# Fitting an antibody to SepF

An arginine stands out on one strand of this site, a positive charge among acidic loops and a partly hydrophobic helix. The target is SepF, a cell division protein from cyanobacteria.

Target sequence: MSELTAFSHSLSSGYEVVVIKPQSLSDTTLIVQALRADKAVILNLEHLDVAEAQRISDFAAGSTYAINGHQSRLGDGVFLFTPNVINIQERTAVPTPAGLV

Starting antibody Fv: VH: EVQLVQSGAEVKKPGESLKISCKGSGYTFTDYYIGWVRQMPGKGLEWMGMIYPADSTTYYSEKFKVQVTISADKSISTAYLQWSSLKASDTAMYYCARHLKPYSSGFDYWGQGTLVTVSS VL: DIVMTQTPLSLSVTPGQPASISCRSSQSLFSVFGYDALHWYLQKPGQSPQLLIYEASKRASGVPDRFSGSGSGTDFTLKISRVEAEDVGVYYCMQTRQSPKTFGQGTKVEIK

Predicted starting complex, target first:
Amino acid sequence: MSELTAFSHSLSSGYEVVVIKPQSLSDTTLIVQALRADKAVILNLEHLDVAEAQRISDFAAGSTYAINGHQSRLGDGVFLFTPNVINIQERTAVPTPAGLV
Amino acid sequence: EVQLVQSGAEVKKPGESLKISCKGSGYTFTDYYIGWVRQMPGKGLEWMGMIYPADSTTYYSEKFKVQVTISADKSISTAYLQWSSLKASDTAMYYCARHLKPYSSGFDYWGQGTLVTVSS
Amino acid sequence: DIVMTQTPLSLSVTPGQPASISCRSSQSLFSVFGYDALHWYLQKPGQSPQLLIYEASKRASGVPDRFSGSGSGTDFTLKISRVEAEDVGVYYCMQTRQSPKTFGQGTKVEIK
């Protein structure tokens, strides 16, 4: 029962990942609010002009650095930012070598 | 097939108003920026500005910001470039172009151009 | 504004010979999307510009293999391995890294 209770407590503690697809630079307040609430942020910039995407990414990177958080690029225009309490681990699958069938 | 079709050539006098159009087809019009490019006779290309039709977010080159208005009507998949008062120096070829999504804002498809002639 | 400088401004080429056009930007064009926001266009006589190369090195659909782009950061090159009569026109580089978007002055390519 204690193992199940501990697991339930961990799941109910409010650990969240917020996916943010900003429409403009003014939406950067959503990023800051989530990070200050100890939430991980997946930032999707794929729909934005590159100049605005760069500004929003720079803001998010600076905000994350200021709280000793962590960041990782997940793909072209897709980023992960976490508060200090959430570490990021990256696992890269090994490509199948040519000629193995 | 992606197409950008512009309105026909215009002959105007200084001080007249003008609104030229760019109709997109063969793709989801609201998903891409539409930019406007000026080419003065015998000259190179100049970026004027662009619009995101989904929400009408608009960017202007400072050179053109007070001289033209960029707009769109997403219900008919059409972007517009307009002048309230043309000058002889507005004589040029005007192109619309769609930028790539989601990895680039480079322009992949161009309209055929609209020649605007402003003379007395 | 990012200034785009093309060299040469004019190029006269014997058919079947290679051609190379340089484009230099006043600032790095590397973007948050993981590519250089540098694109190459050809404007053939009497026509609209057409995309040749996007993101420094990617060929647009339908563009022959004889066109290739290279470079990064501030220095970019367009190469035509064997110039053909249909390649005549003005070549432009364009940056989209920031607003205003800016073009190079153009390179006119002619056949000798």

None of these binders was made or assayed, so structures and binding effects alike are predictions. HC and LC mark the binder's heavy and light chains, and unprefixed residues belong to SepF. Numbering is sequential along each chain. Each candidate is built on the template, the best design so far.

At the start, LC V32 and LC F33 lie against the target's helix and its surroundings, while LC K101 forms a salt bridge with D49.

## 1. HC S105Y and LC R97V

What happens when HC S105Y adds an aromatic ring and LC R97V removes a charge? The result is a predicted loss, and the template stays.

LC R97 packs against and hydrogen-bonds to Q54, whereas HC S105 has no stable partner. Valine cannot make that side-chain bond, which may matter, but the candidate cannot be placed reliably and neither edit is isolated.

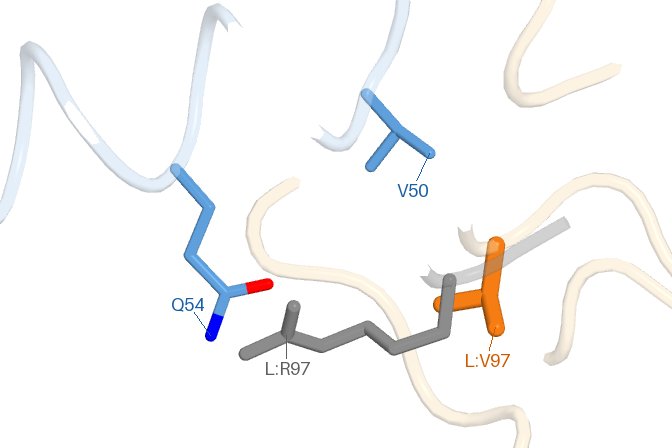
LC R97V near V50 and Q54, with the old side chain gray, the new one orange and target residues blue. Each close-up shows one of several predicted models, with close polar atoms joined by dashes; the discussion ignores those that don't recur across predictions.

## 2. HC Y103K

How does HC Y103K fare in the third heavy-chain loop? It brings a predicted gain and becomes the template.

Tyrosine rests against D76, while lysine forms a salt bridge with E46, so a positive charge plausibly suits these acidic loops. Elsewhere, HC Y59 meets E52 and the LC V32 backbone bonds to R73 and G77, although a few contacts lapse, including the bond from LC F33 to R73.

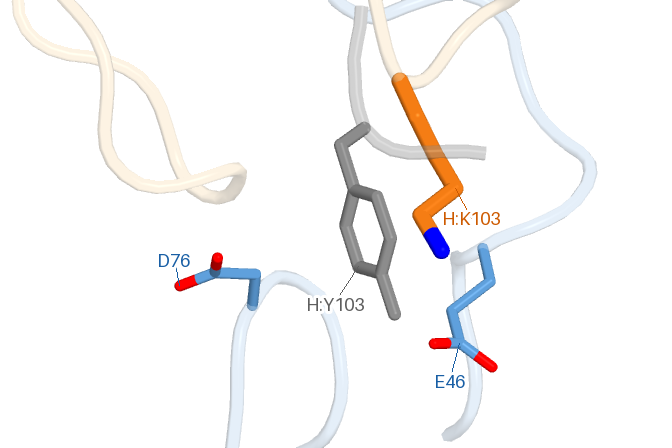
HC Y103K with target E46 and D76.

## 3. HC Y59N, HC P102K and LC G34E

What follows from combining HC Y59N, HC P102K and LC G34E? Predicted binding is about level, so none is kept.

LC E34 pairs with R73, HC K102 lies against E46 and H47, and HC K103 gains a salt bridge to D76. However, HC N59 gives up E52, and LC V32 loses its bonds to R73 and G77. These changes may cancel.

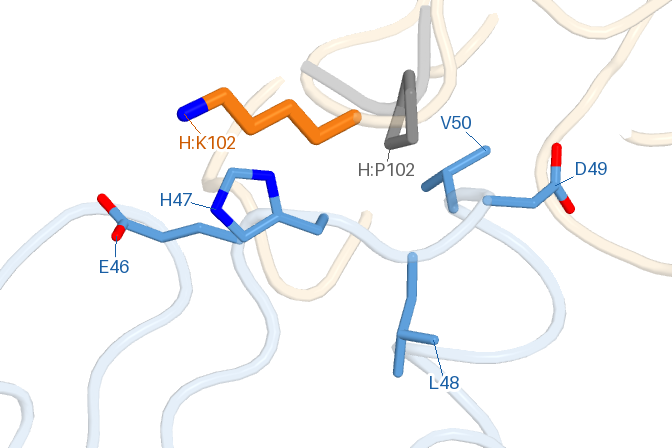
HC P102K beside the target stretch from E46 to V50.

## 4. HC A54E and LC Y35I

Do HC A54E and LC Y35I shift the balance? The predicted effect is neutral, and the template stands.

HC position 54 has no steady partner with either side chain, and LC I35 loses only tyrosine's glancing touch on V50. Both seem peripheral in this template.

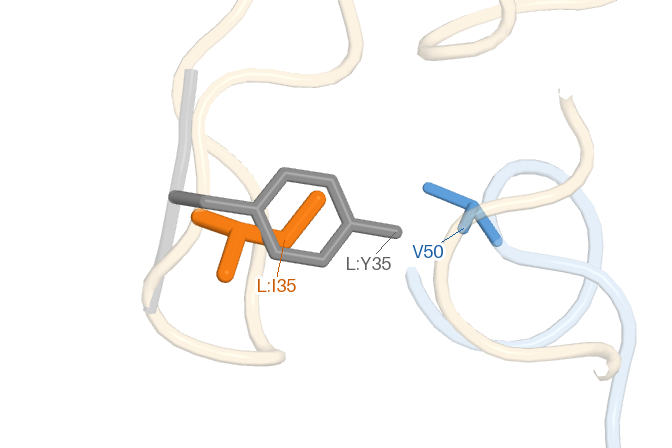
LC Y35I with target V50.

## 5. LC S31G, LC R97M and LC S99K

What do LC S31G, LC R97M and LC S99K do together? Their predicted effect is negative, and they are dropped.

The serines only graze the helix, while LC R97 leans on Q54. Losing that arginine or loosening a loop with glycine could be costly, but there is no dependable model of the new contacts.

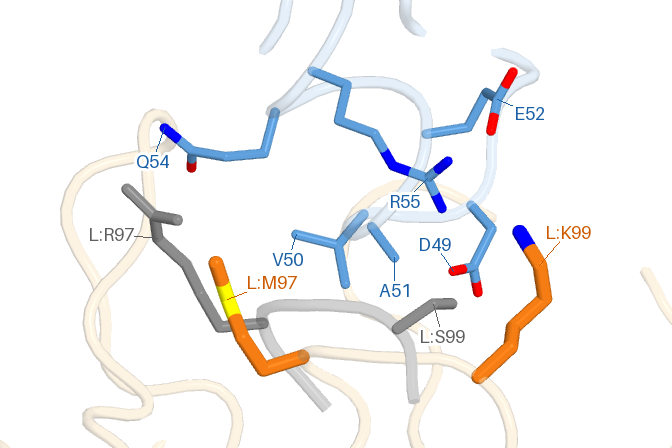
LC R97M and LC S99K near target V50, A51 and Q54.

## 6. LC F33L

What comes of trading a ring for a branched chain with LC F33L? Predicted binding hardly changes, and the template keeps phenylalanine.

The ring touches L45, E46, V50, A53 and G77. Leucine retains the hydrophobic three, L45, V50 and A53, suggesting that covering this patch matters more than being aromatic.

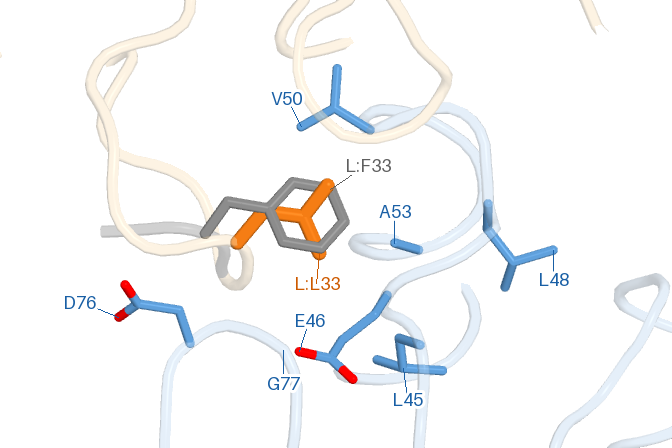
LC F33L among target L45, V50, A53 and G77.

## 7. HC Y59R, LC F33R and LC R97N

How does the site take HC Y59R, LC F33R and LC R97N? A large predicted loss leaves the template unchanged.

The edits alter the partners of E52, the hydrophobic patch and Q54 all at once. Putting a charge on that patch is a likely cost, though without a trustworthy structure this remains an inference.

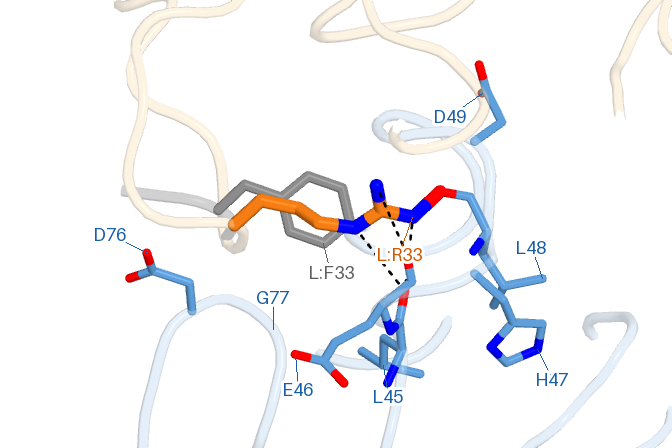
LC F33R with target L45, E46, D76 and G77.

## 8. HC P102V, HC K103H, LC V32W and LC Q98Y

What about HC P102V and HC K103H, joined by LC V32W and LC Q98Y? The predicted effect is strongly negative, and all are discarded.

No reliable arrangement emerges. Mostly neutral histidine would probably weaken the salt bridge to E46, and tryptophan may crowd the space where LC V32 fits against A53, Q54 and F79.

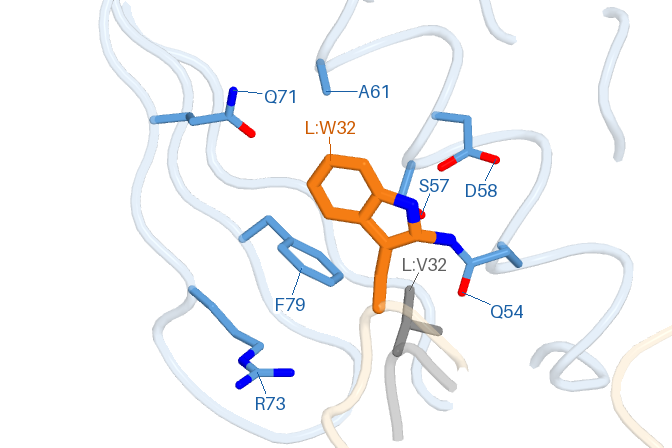
LC V32W with target Q54, S57, R73 and F79.

## 9. LC F33Y, LC R97Y, LC Q98I and LC S99W

Where do LC F33Y, LC R97Y, LC Q98I and LC S99W lead? They give a predicted loss, so the template holds.

The edits bring a hydroxyl to the hydrophobic patch, replace the arginine on Q54 and put greasy side chains where polar ones brushed A51. Any of these could contribute, and the candidate's placement is too uncertain to say which.

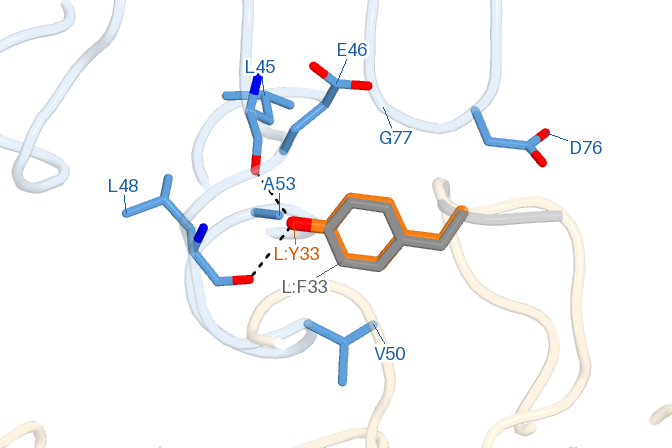
LC F33Y with target L45, V50 and A53.

## 10. HC K101R, HC P102K, LC G34R and LC Q98D

What results from redistributing charge through HC K101R, HC P102K, LC G34R and LC Q98D? The predicted effect is positive, and all four enter the template.

HC R101 packs against H47 and bonds to its backbone, where lysine had no lasting contact. HC K102 meets E46, while LC D98 only skims the helix. LC R34 lies against R73 and D76, whose acid may soften the repulsion between the arginines. No single edit can claim the gain.

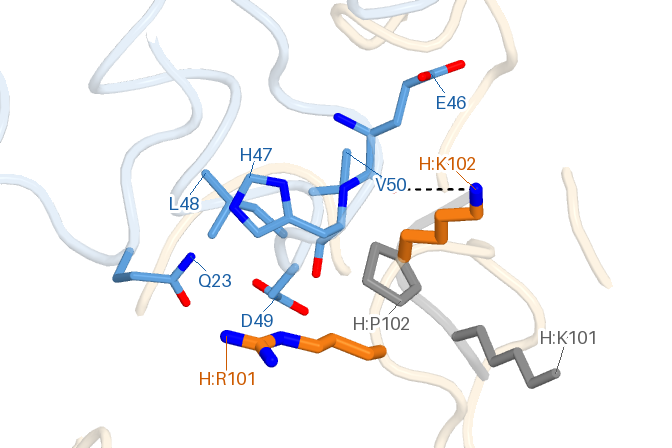
HC P102K and HC K101R near target E46, H47 and L48.

## 11. HC K102Y, LC T96V, LC R97I and LC D98Y

How does a more hydrophobic set perform, with HC K102Y, LC T96V, LC R97I and LC D98Y? It yields a predicted loss and is set aside.

HC Y102 still meets E46, LC I97 still meets Q54, and LC Y98 loses only faint contacts, so packing explains little. Every replacement of LC R97 so far accompanies a loss, though always alongside other edits.

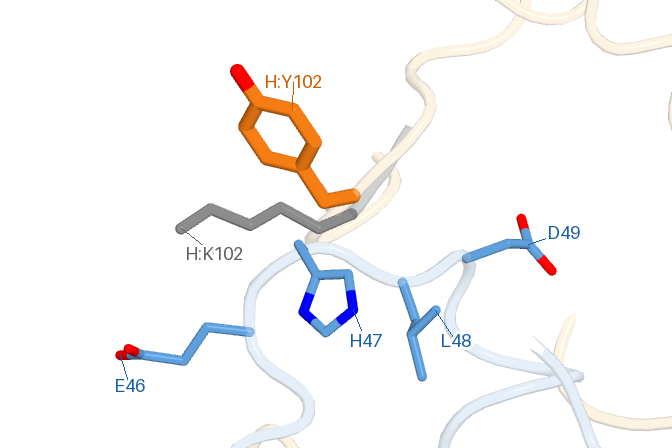
HC K102Y beside the target loop from E46 to D49.

## 12. HC T57I, HC K102G and LC T96A

What is the effect of HC T57I, HC K102G and LC T96A? A predicted gain makes this the new template.

HC G102 exchanges lysine's packing on E46 for a backbone-to-backbone hydrogen bond with L48. Glycine's flexibility may let the two loops meet. HC I57 comes just within reach of Q23 and S24, and LC A96 stays marginal, but either could share the credit.

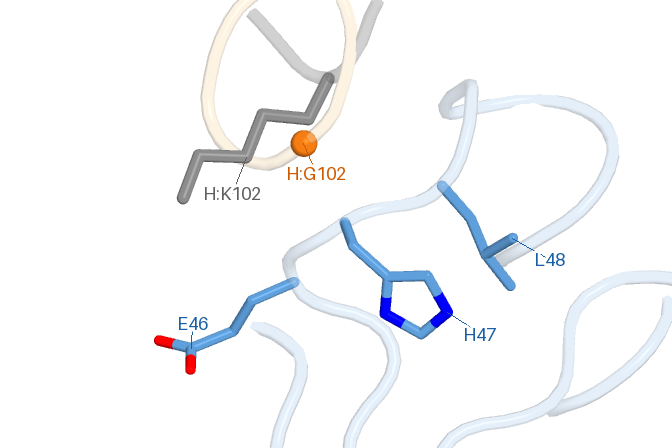
HC K102G with target E46, H47 and L48.

## 13. HC D55T and HC Y59D

What if HC D55T and HC Y59D relocate an acid within the second heavy-chain loop? The predicted effect is positive, and both carry forward.

HC position 55 only grazes Q23 before and after, and HC D59 loses tyrosine's contact with E52. These contacts do not account for the gain.

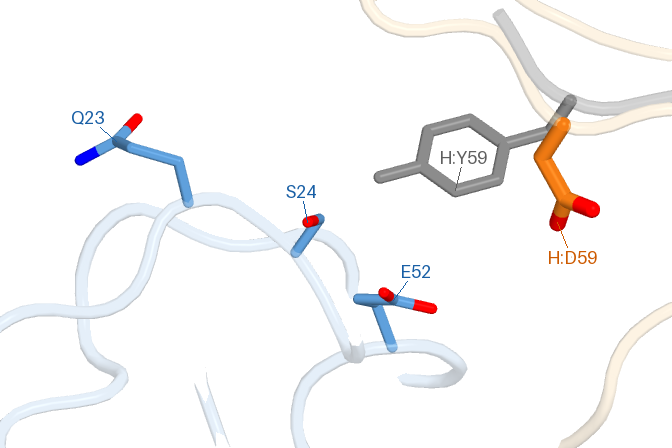
HC Y59D with target Q23, S24 and E52.

## 14. HC K103Y and LC R34G

What happens when HC K103Y and LC R34G restore two starting residues? The predicted loss is large, and the template is retained.

The edits remove the lysine paired with E46 and the arginine lying on R73 and D76. The candidate has no convincing placement, but the result fits a need for positive charge near the acidic loops.

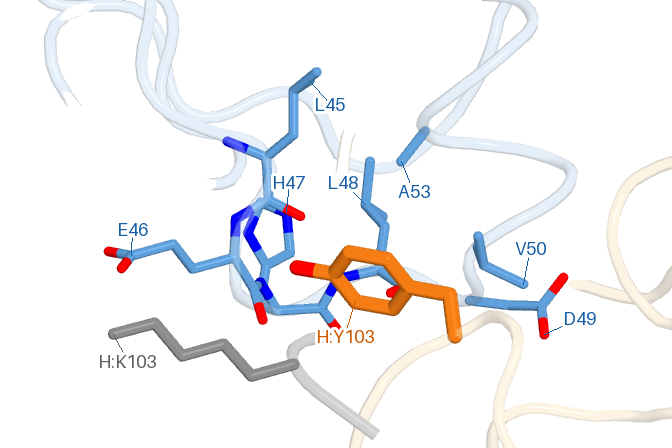
HC K103Y, laid onto the template's pose, near target L45, E46 and H47.

## 15. LC F33V

How does a smaller hydrophobic residue do, with LC F33V? The predicted effect is strongly negative, so phenylalanine stays.

Valine touches A53 and F79 and makes a backbone bond to G77, but leaves L45 and V50. The binder shifts and, despite some new contacts, loses the bonds from HC R101 to H47 and HC G102 to L48. Since leucine is tolerated, valine probably lacks the reach.

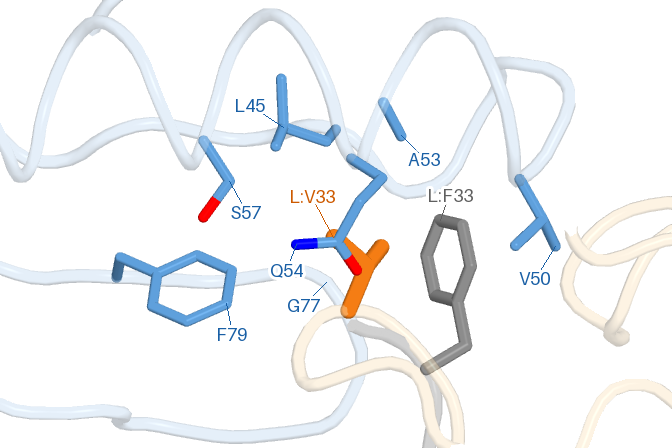
LC F33V with target L45, V50, A53, G77 and F79.

## What SepF wants from a binder

The best design is candidate 13, a large predicted gain over the start. It carries HC D55T, HC T57I, HC Y59D, HC K101R, HC P102G, HC Y103K, LC G34R, LC T96A and LC Q98D.

Final sequence: VH: EVQLVQSGAEVKKPGESLKISCKGSGYTFTDYYIGWVRQMPGKGLEWMGMIYPATSITDYSEKFKVQVTISADKSISTAYLQWSSLKASDTAMYYCARHLRGKSSGFDYWGQGTLVTVSS VL: DIVMTQTPLSLSVTPGQPASISCRSSQSLFSVFRYDALHWYLQKPGQSPQLLIYEASKRASGVPDRFSGSGSGTDFTLKISRVEAEDVGVYYCMQARDSPKTFGQGTKVEIK

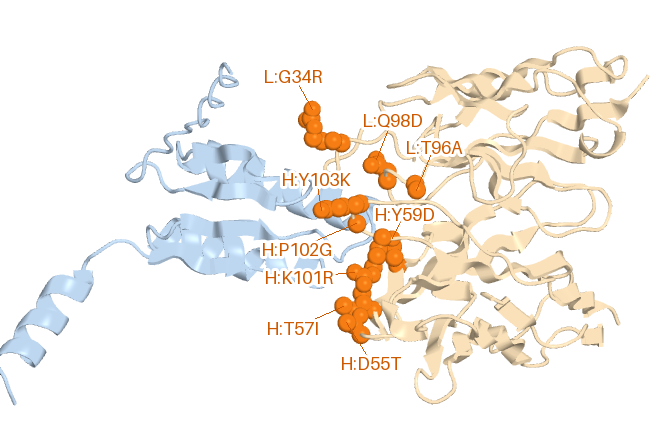
The whole final complex, with SepF pale blue, the binder pale orange and side chains that differ from the start as orange spheres.

The predictions favor a hydrophobic anchor in the light chain: compact LC V32 against A53, Q54 and F79, and phenylalanine or leucine at LC position 33 covering L45, V50 and A53.

Around it they favor positive side chains facing the acids, most clearly HC K103 at E46, along with LC K101 at D49 and LC R34 near D76. HC R101 and a flexible HC G102 bond to the target's loop backbone, and LC R97 rests on Q54, although support for these three comes from combined edits.

The clearest thing to avoid is shrinking LC F33 to valine. Combined edits also argue against putting a charge there, enlarging LC V32 to tryptophan, or giving up HC K103 or LC R97.